# Antibody replacements against a CPXCG cysteine-rich protein

The binder covers a surface of short strands and a cysteine-bearing loop on a CPXCG motif-containing cysteine-rich protein from Oceanospirillales. It is an antibody Fv, numbered sequentially along each chain.

Target: MASVEGTLISCPNCGEMISILVDTSEAGEPYVEDCQVCCRPIRMTAVCDDMGHLLHVEVSSEDESY

Starting design: VH: QVQLVQSGAEVKKPGSSVKVSCKASGGTFTNNPISWVRQAPGQGLEWMGWINPSTGRANYAQKFQGRVIITADESSNTAYMELNSLKSEDTAVYYCAKDPGYGSGPYFINTPFDFAIWGQGTMVTVSS VL: DIVLTQTPLSLPVSLGDQASISCRSSQSLLDSDLSNLLHWYLQKPGQSPKLLIYKVSNRASGVPDRFSGSGSGTDFTLKISRVEAEDLGVYFCSQVSDGGRVTFGAGTKLELK

Every structure here is computed, and every verdict on binding comes from a prediction of interface quality rather than a measurement. Each candidate is built from the baseline, the best design so far, and its replacements are kept only if it improves on that baseline.

## Heavy-chain P112L and light-chain L37Y

What follows from changing CDR-H3 and CDR-L1 together? Predicted binding is stronger, and both replacements enter the baseline.

Heavy-chain P112 rested against target L8 and M17, whereas leucine only grazes T7. Light-chain L37 touched target L8, while tyrosine hydrogen-bonds to T7 and the G6 backbone. Heavy-chain N110 gains a hydrogen bond to target T7, and heavy-chain T111 a backbone bond with L8. Tyrosine's hydroxyl and a loop freed of proline could both contribute.

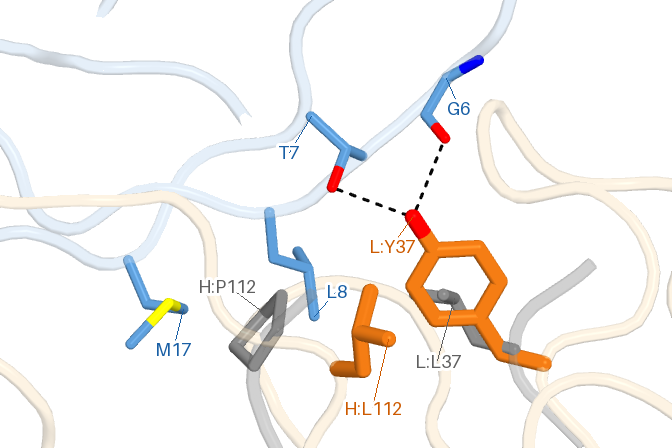
Light-chain L37Y and heavy-chain P112L near target G6, T7, L8 and M17, with old side chains gray, new ones orange and target residues blue. The close-ups each come from a single predicted structure, whose polar contacts are dashed; the description keeps to bonds found in a majority of the models.

## Light-chain Y37S and V96F

How does a smaller CDR-L1 residue fare alongside a larger CDR-L3 residue? The candidate is a far poorer predicted binder.

Light-chain Y37 bonded to target G6 and T7, and light-chain V96 touched L8. The variant has no reliable placement. Serine may be too short, or phenylalanine too bulky.

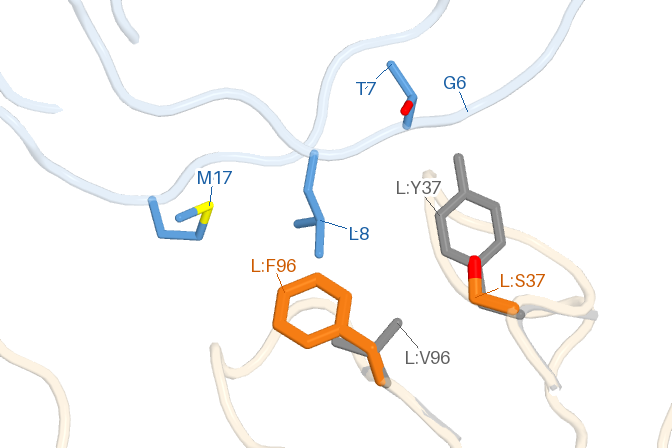
Light-chain Y37S and V96F, laid onto the earlier pose, near target G6, T7, L8 and M17.

## Heavy-chain F113R and light-chain L34F

What happens with arginine in CDR-H3 and phenylalanine in CDR-L1? The pair is expected to reduce affinity.

Heavy-chain F113 covered target L8 and M17, but arginine keeps only M17. Light-chain 34 loses its hold on target T7 and L8. The binder shifts, shedding CDR-H2 contacts. Either charge or bulk may suit this nonpolar patch poorly.

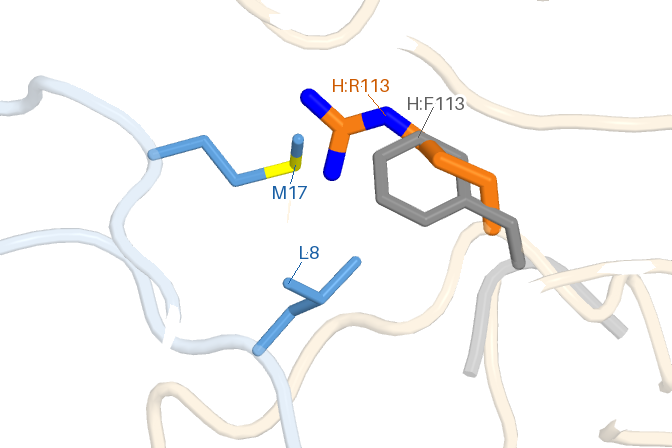
Heavy-chain F113R beside target L8 and M17.

## Light-chain D33E and V96F

What if CDR-L1's aspartate lengthens while CDR-L3 takes phenylalanine? Predicted binding is much weaker.

Light-chain D33 lay against target S19 and L21, and light-chain V96 against L8. Again no dependable pose emerges. V96F is common to both such failures, suggesting crowding near target L8, though it is never tested alone.

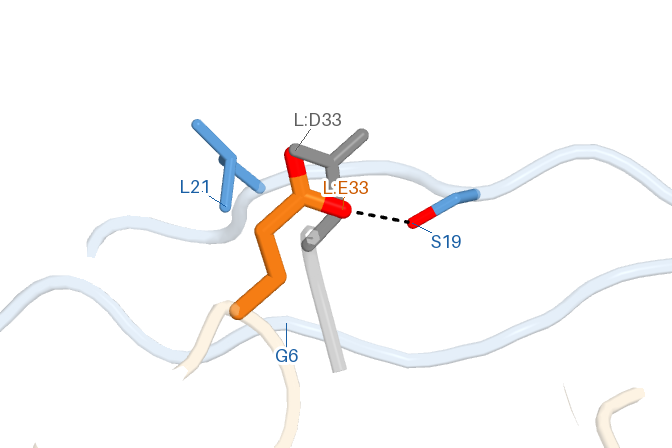
Light-chain D33E near target G6, S19 and L21.

## Heavy-chain I109S and light-chain L34F

How does serine in CDR-H3 combine with phenylalanine in CDR-L1? This is a much poorer predicted binder.

Heavy-chain I109 touched target E58, and light-chain L34 met T7 and L8. The new arrangement is too uncertain to read. Lost nonpolar surface at the first position or excess bulk at the second could be responsible.

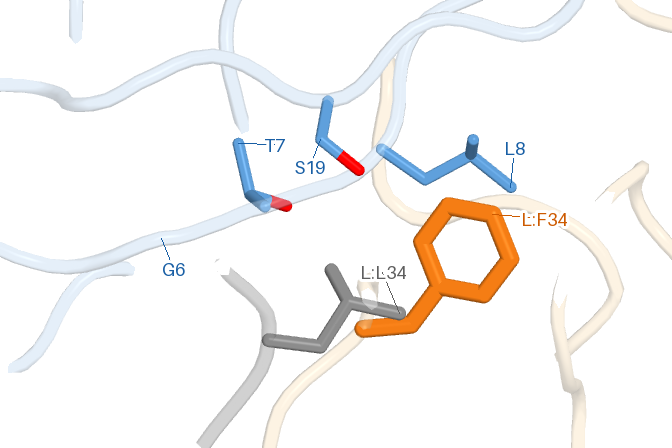
Light-chain L34F near target G6, T7, L8 and S19.

## Heavy-chain I109F and light-chain V96I

What do larger nonpolar residues in CDR-H3 and CDR-L3 bring? Predicted binding is about the same, so the baseline stands.

Heavy-chain F109 adds target H56 to the existing E58 contact, while light-chain I96 only brushes L8, which valine contacted more fully. Both may be tolerated, or their effects may cancel.

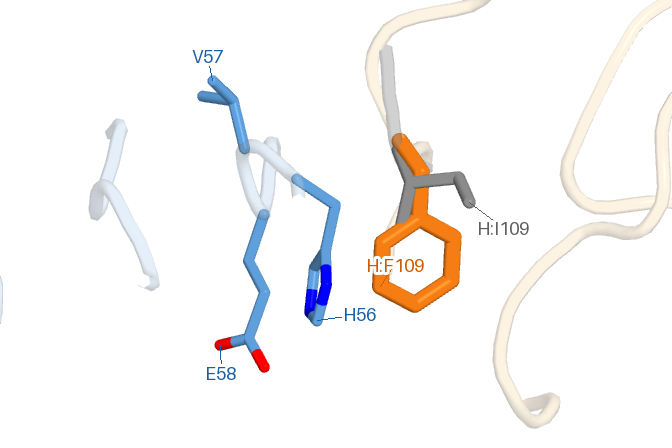
Heavy-chain I109F beside target H56, V57 and E58.

## Heavy-chain S54I

What does isoleucine do in CDR-H2? It is expected to enhance affinity, and it joins the baseline.

Neither serine nor isoleucine touches the target consistently. Heavy-chain F108 gains contact with target S10, so the effect may be indirect, but the contacts do not really explain it.

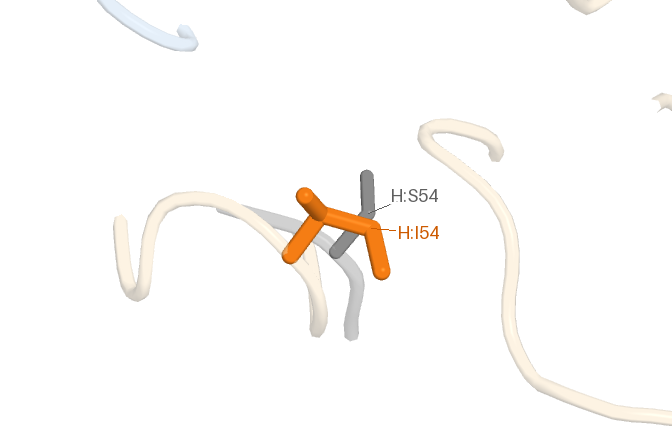
Heavy-chain S54I, with no target residue close enough to draw.

## Heavy-chain F29V and light-chain Y37L

What comes of removing rings from CDR-H1 and CDR-L1? Predicted binding weakens.

Heavy-chain 29 has no lasting target contact either way. Light-chain Y37 hydrogen-bonded to target T7, whereas leucine merely skims G6 and L8. The missing hydroxyl is a plausible cause, although F29V could also disturb its own loop.

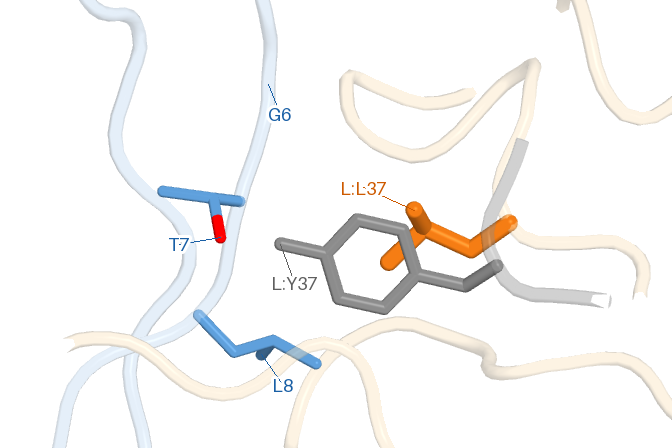
Light-chain Y37L near target G6, T7 and L8.

## Heavy-chain R57K and light-chain L34I

How do conservative replacements in CDR-H2 and CDR-L1 fare? They make a better predicted binder, which becomes the baseline.

Heavy-chain K57 keeps arginine's G15 contact and E16 salt bridge on the target, and now also lies against E16. Light-chain I34 meets target T7 and L8 as leucine did. Target S10 gains contact with heavy-chain N52 and loses F108. Shape may be refined with the chemistry preserved, but neither replacement can be credited alone.

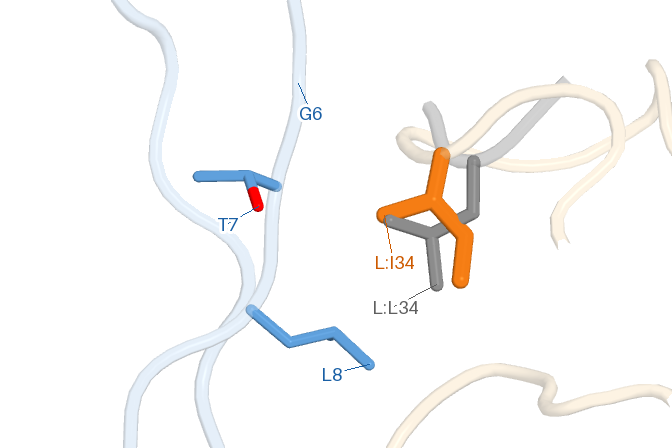
Light-chain L34I beside target G6, T7 and L8.

## Heavy-chain F113Y

What does adding a hydroxyl to this CDR-H3 ring do? It is expected to reduce affinity.

Tyrosine still covers target L8 and M17, though heavy-chain N52 loses some contact with S10. A polar group may be costly between nonpolar side chains, which also fits the arginine candidate.

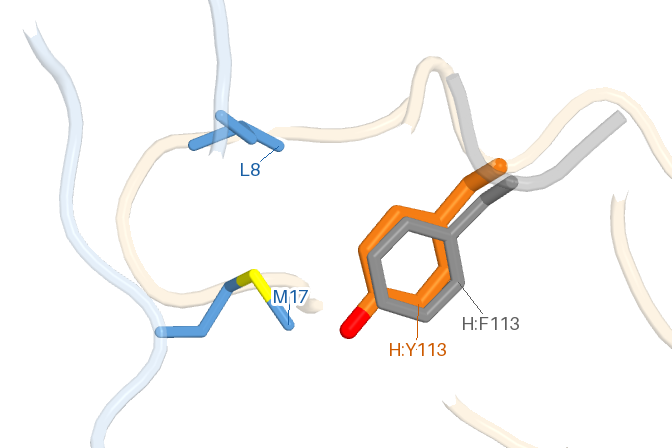
Heavy-chain F113Y beside target L8 and M17.

## Heavy-chain N110H and light-chain G99R

What happens with histidine in CDR-H3 and arginine in CDR-L3? The result is a poorer predicted binder.

Histidine retains most of heavy-chain N110's contacts with target T7, H56 and V57, but loses the side-chain hydrogen bond to the V57 backbone. Light-chain 99 only grazes target M17 either way. Asparagine's amide may fit best, though arginine could share the blame.

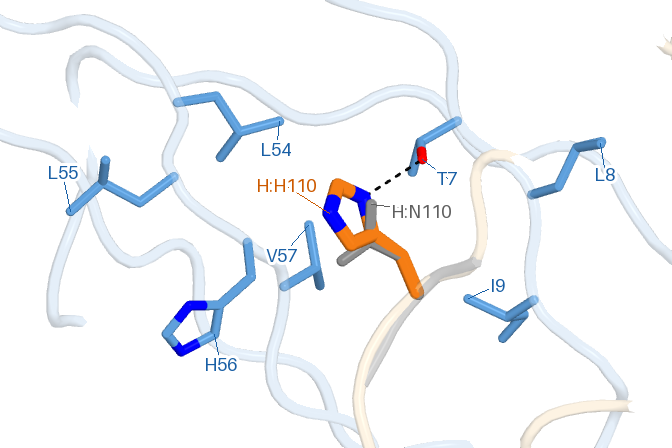
Heavy-chain N110H near target T7, L8, H56 and V57.

## Heavy-chain I109P

How does proline fare at this CDR-H3 position? Predicted binding falls sharply.

Isoleucine lay against target H56 and V57. Proline meets L55 instead, and heavy-chain N110 forms a backbone bond with that residue, while target P12 and S60 lose contacts. Proline's constrained backbone probably pushes the loop out of register with the target strand.

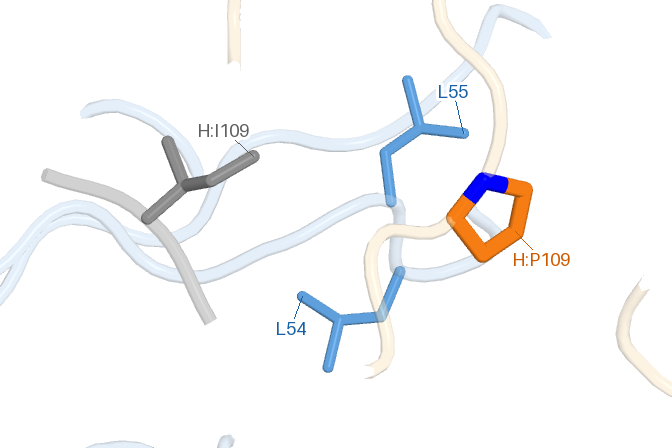
Heavy-chain I109P near target L54 and L55, with the old binder laid onto the new pose.

## Heavy-chain T55M and T111D

What follows from replacing threonines in CDR-H2 and CDR-H3? Predicted binding is far weaker.

At heavy-chain 55, methionine extends threonine's contact with target C14 and G15 to P12 and N13. Heavy-chain D111, however, loses threonine's backbone bond with target L8 and its contact with L8 and M17. Charge at this nonpolar patch is the likelier problem, though the replacements are not separated.

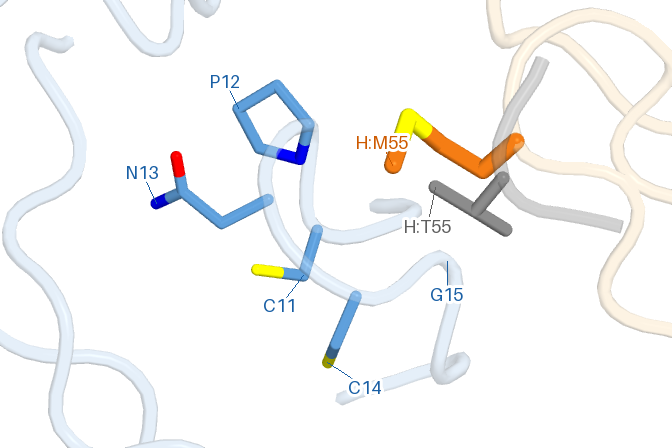
Heavy-chain T55M beside target C11 through G15.

## Heavy-chain P33T and Y107W

How does threonine in CDR-H1 pair with tryptophan in CDR-H3? The combination is expected to lower affinity.

Heavy-chain P33 rested on target M17, which threonine scarcely reaches. Heavy-chain 107 moves from target S60 to a hydrogen bond with E58, and target P12 loses contact with heavy-chain N31 and F108. The new bond apparently cannot offset the lost nonpolar contact.

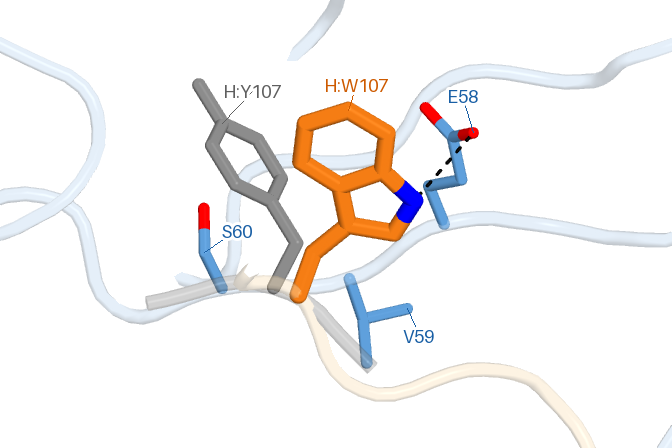
Heavy-chain Y107W near target E58, V59 and S60.

## Light-chain S97L

What does leucine do in CDR-L3? Predicted binding is essentially unchanged, and the replacement is dropped.

Both side chains only brush target L8, and light-chain V96 loses its contact there. This position seems too peripheral for extra nonpolar surface to help.

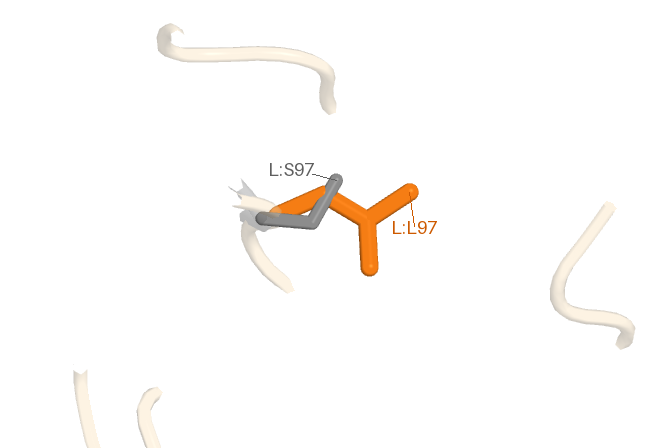
Light-chain S97L, with no target residue close enough to draw.

## Heavy-chain N110E and light-chain Y37Q

What happens with glutamate in CDR-H3 and glutamine in CDR-L1? A large loss of affinity is predicted.

Heavy-chain 110 loses its hydrogen bonds to target T7 and V57, keeping only contact with H56. Light-chain Q37 lacks tyrosine's bonds to target G6 and T7. Polarity alone seems insufficient here, since hydrogen bonds need matching reach and geometry.

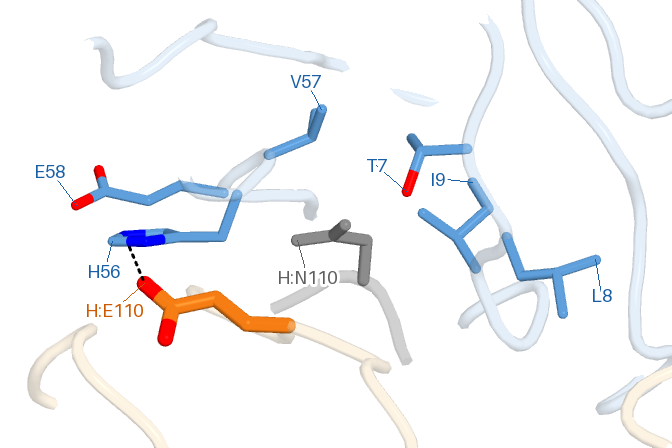
Heavy-chain N110E near target T7, L8, H56 and V57.

## Light-chain K55D

What does reversing a charge in CDR-L2 do? It gives a far poorer predicted binder.

Lysine formed a salt bridge with target E5, while aspartate makes no stable target contact. Losing that attraction, and possibly adding repulsion, is the likely explanation.

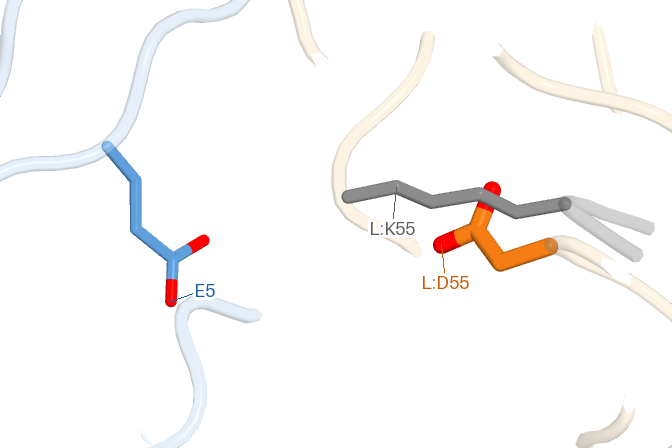
Light-chain K55D near target E5.

## Light-chain I34V

How does a shorter branched residue fare in CDR-L1? Predicted binding stays about level, so isoleucine remains.

Valine keeps the contacts with target T7 and L8, although light-chain Y37 loses its bond to the G6 backbone. Isoleucine's extra carbon appears dispensable.

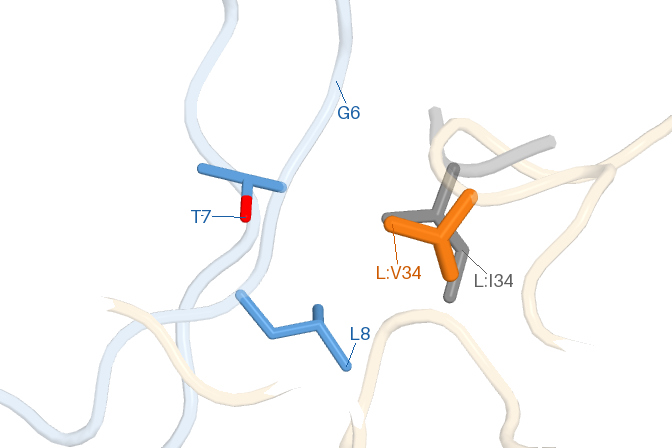
Light-chain I34V beside target G6, T7 and L8.

## The resulting design

The best design carries heavy-chain S54I, R57K and P112L with light-chain L34I and L37Y. It is a far better predicted binder than the start, with a confidently modelled interface.

Final design: VH: QVQLVQSGAEVKKPGSSVKVSCKASGGTFTNNPISWVRQAPGQGLEWMGWINPITGKANYAQKFQGRVIITADESSNTAYMELNSLKSEDTAVYYCAKDPGYGSGPYFINTLFDFAIWGQGTMVTVSS VL: DIVLTQTPLSLPVSLGDQASISCRSSQSLLDSDISNYLHWYLQKPGQSPKLLIYKVSNRASGVPDRFSGSGSGTDFTLKISRVEAEDLGVYFCSQVSDGGRVTFGAGTKLELK

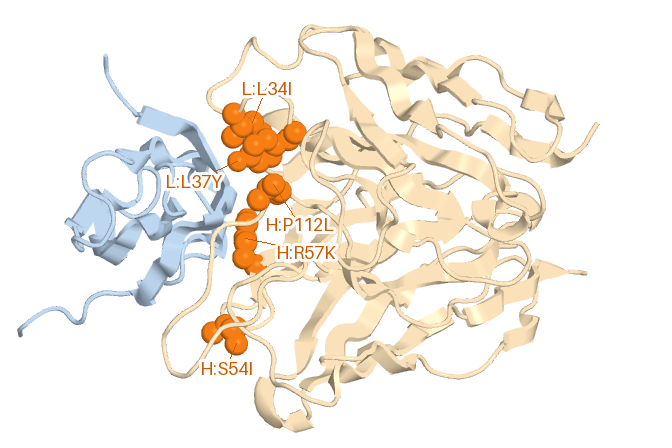
The final complex, with the target pale blue, the binder pale orange and side chains that differ from the start as orange spheres.

## What this target wants

The predictions favor uncharged cover for target L8 and M17, from phenylalanine at heavy-chain 113, threonine at heavy-chain 111 and compact aliphatic residues at light-chain 34 and 96. Heavy-chain P33 and W50 also meet target M17.

Along the strands, they favor hydrogen bonds from light-chain Y37 to target G6 and T7, and from heavy-chain N110 to T7 and V57, with CDR-H3 pairing backbone to backbone with target L8, V57 and V59. Lysines at light-chain 55 and heavy-chain 57 complement target E5 and E16.

The clearest things to avoid are proline at heavy-chain 109, aspartate at light-chain 55 and a hydroxyl on the ring at heavy-chain 113. Phenylalanine at light-chain 34 or 96 and acids at heavy-chain 110 or 111 also look unfavorable, though that evidence comes only from paired replacements.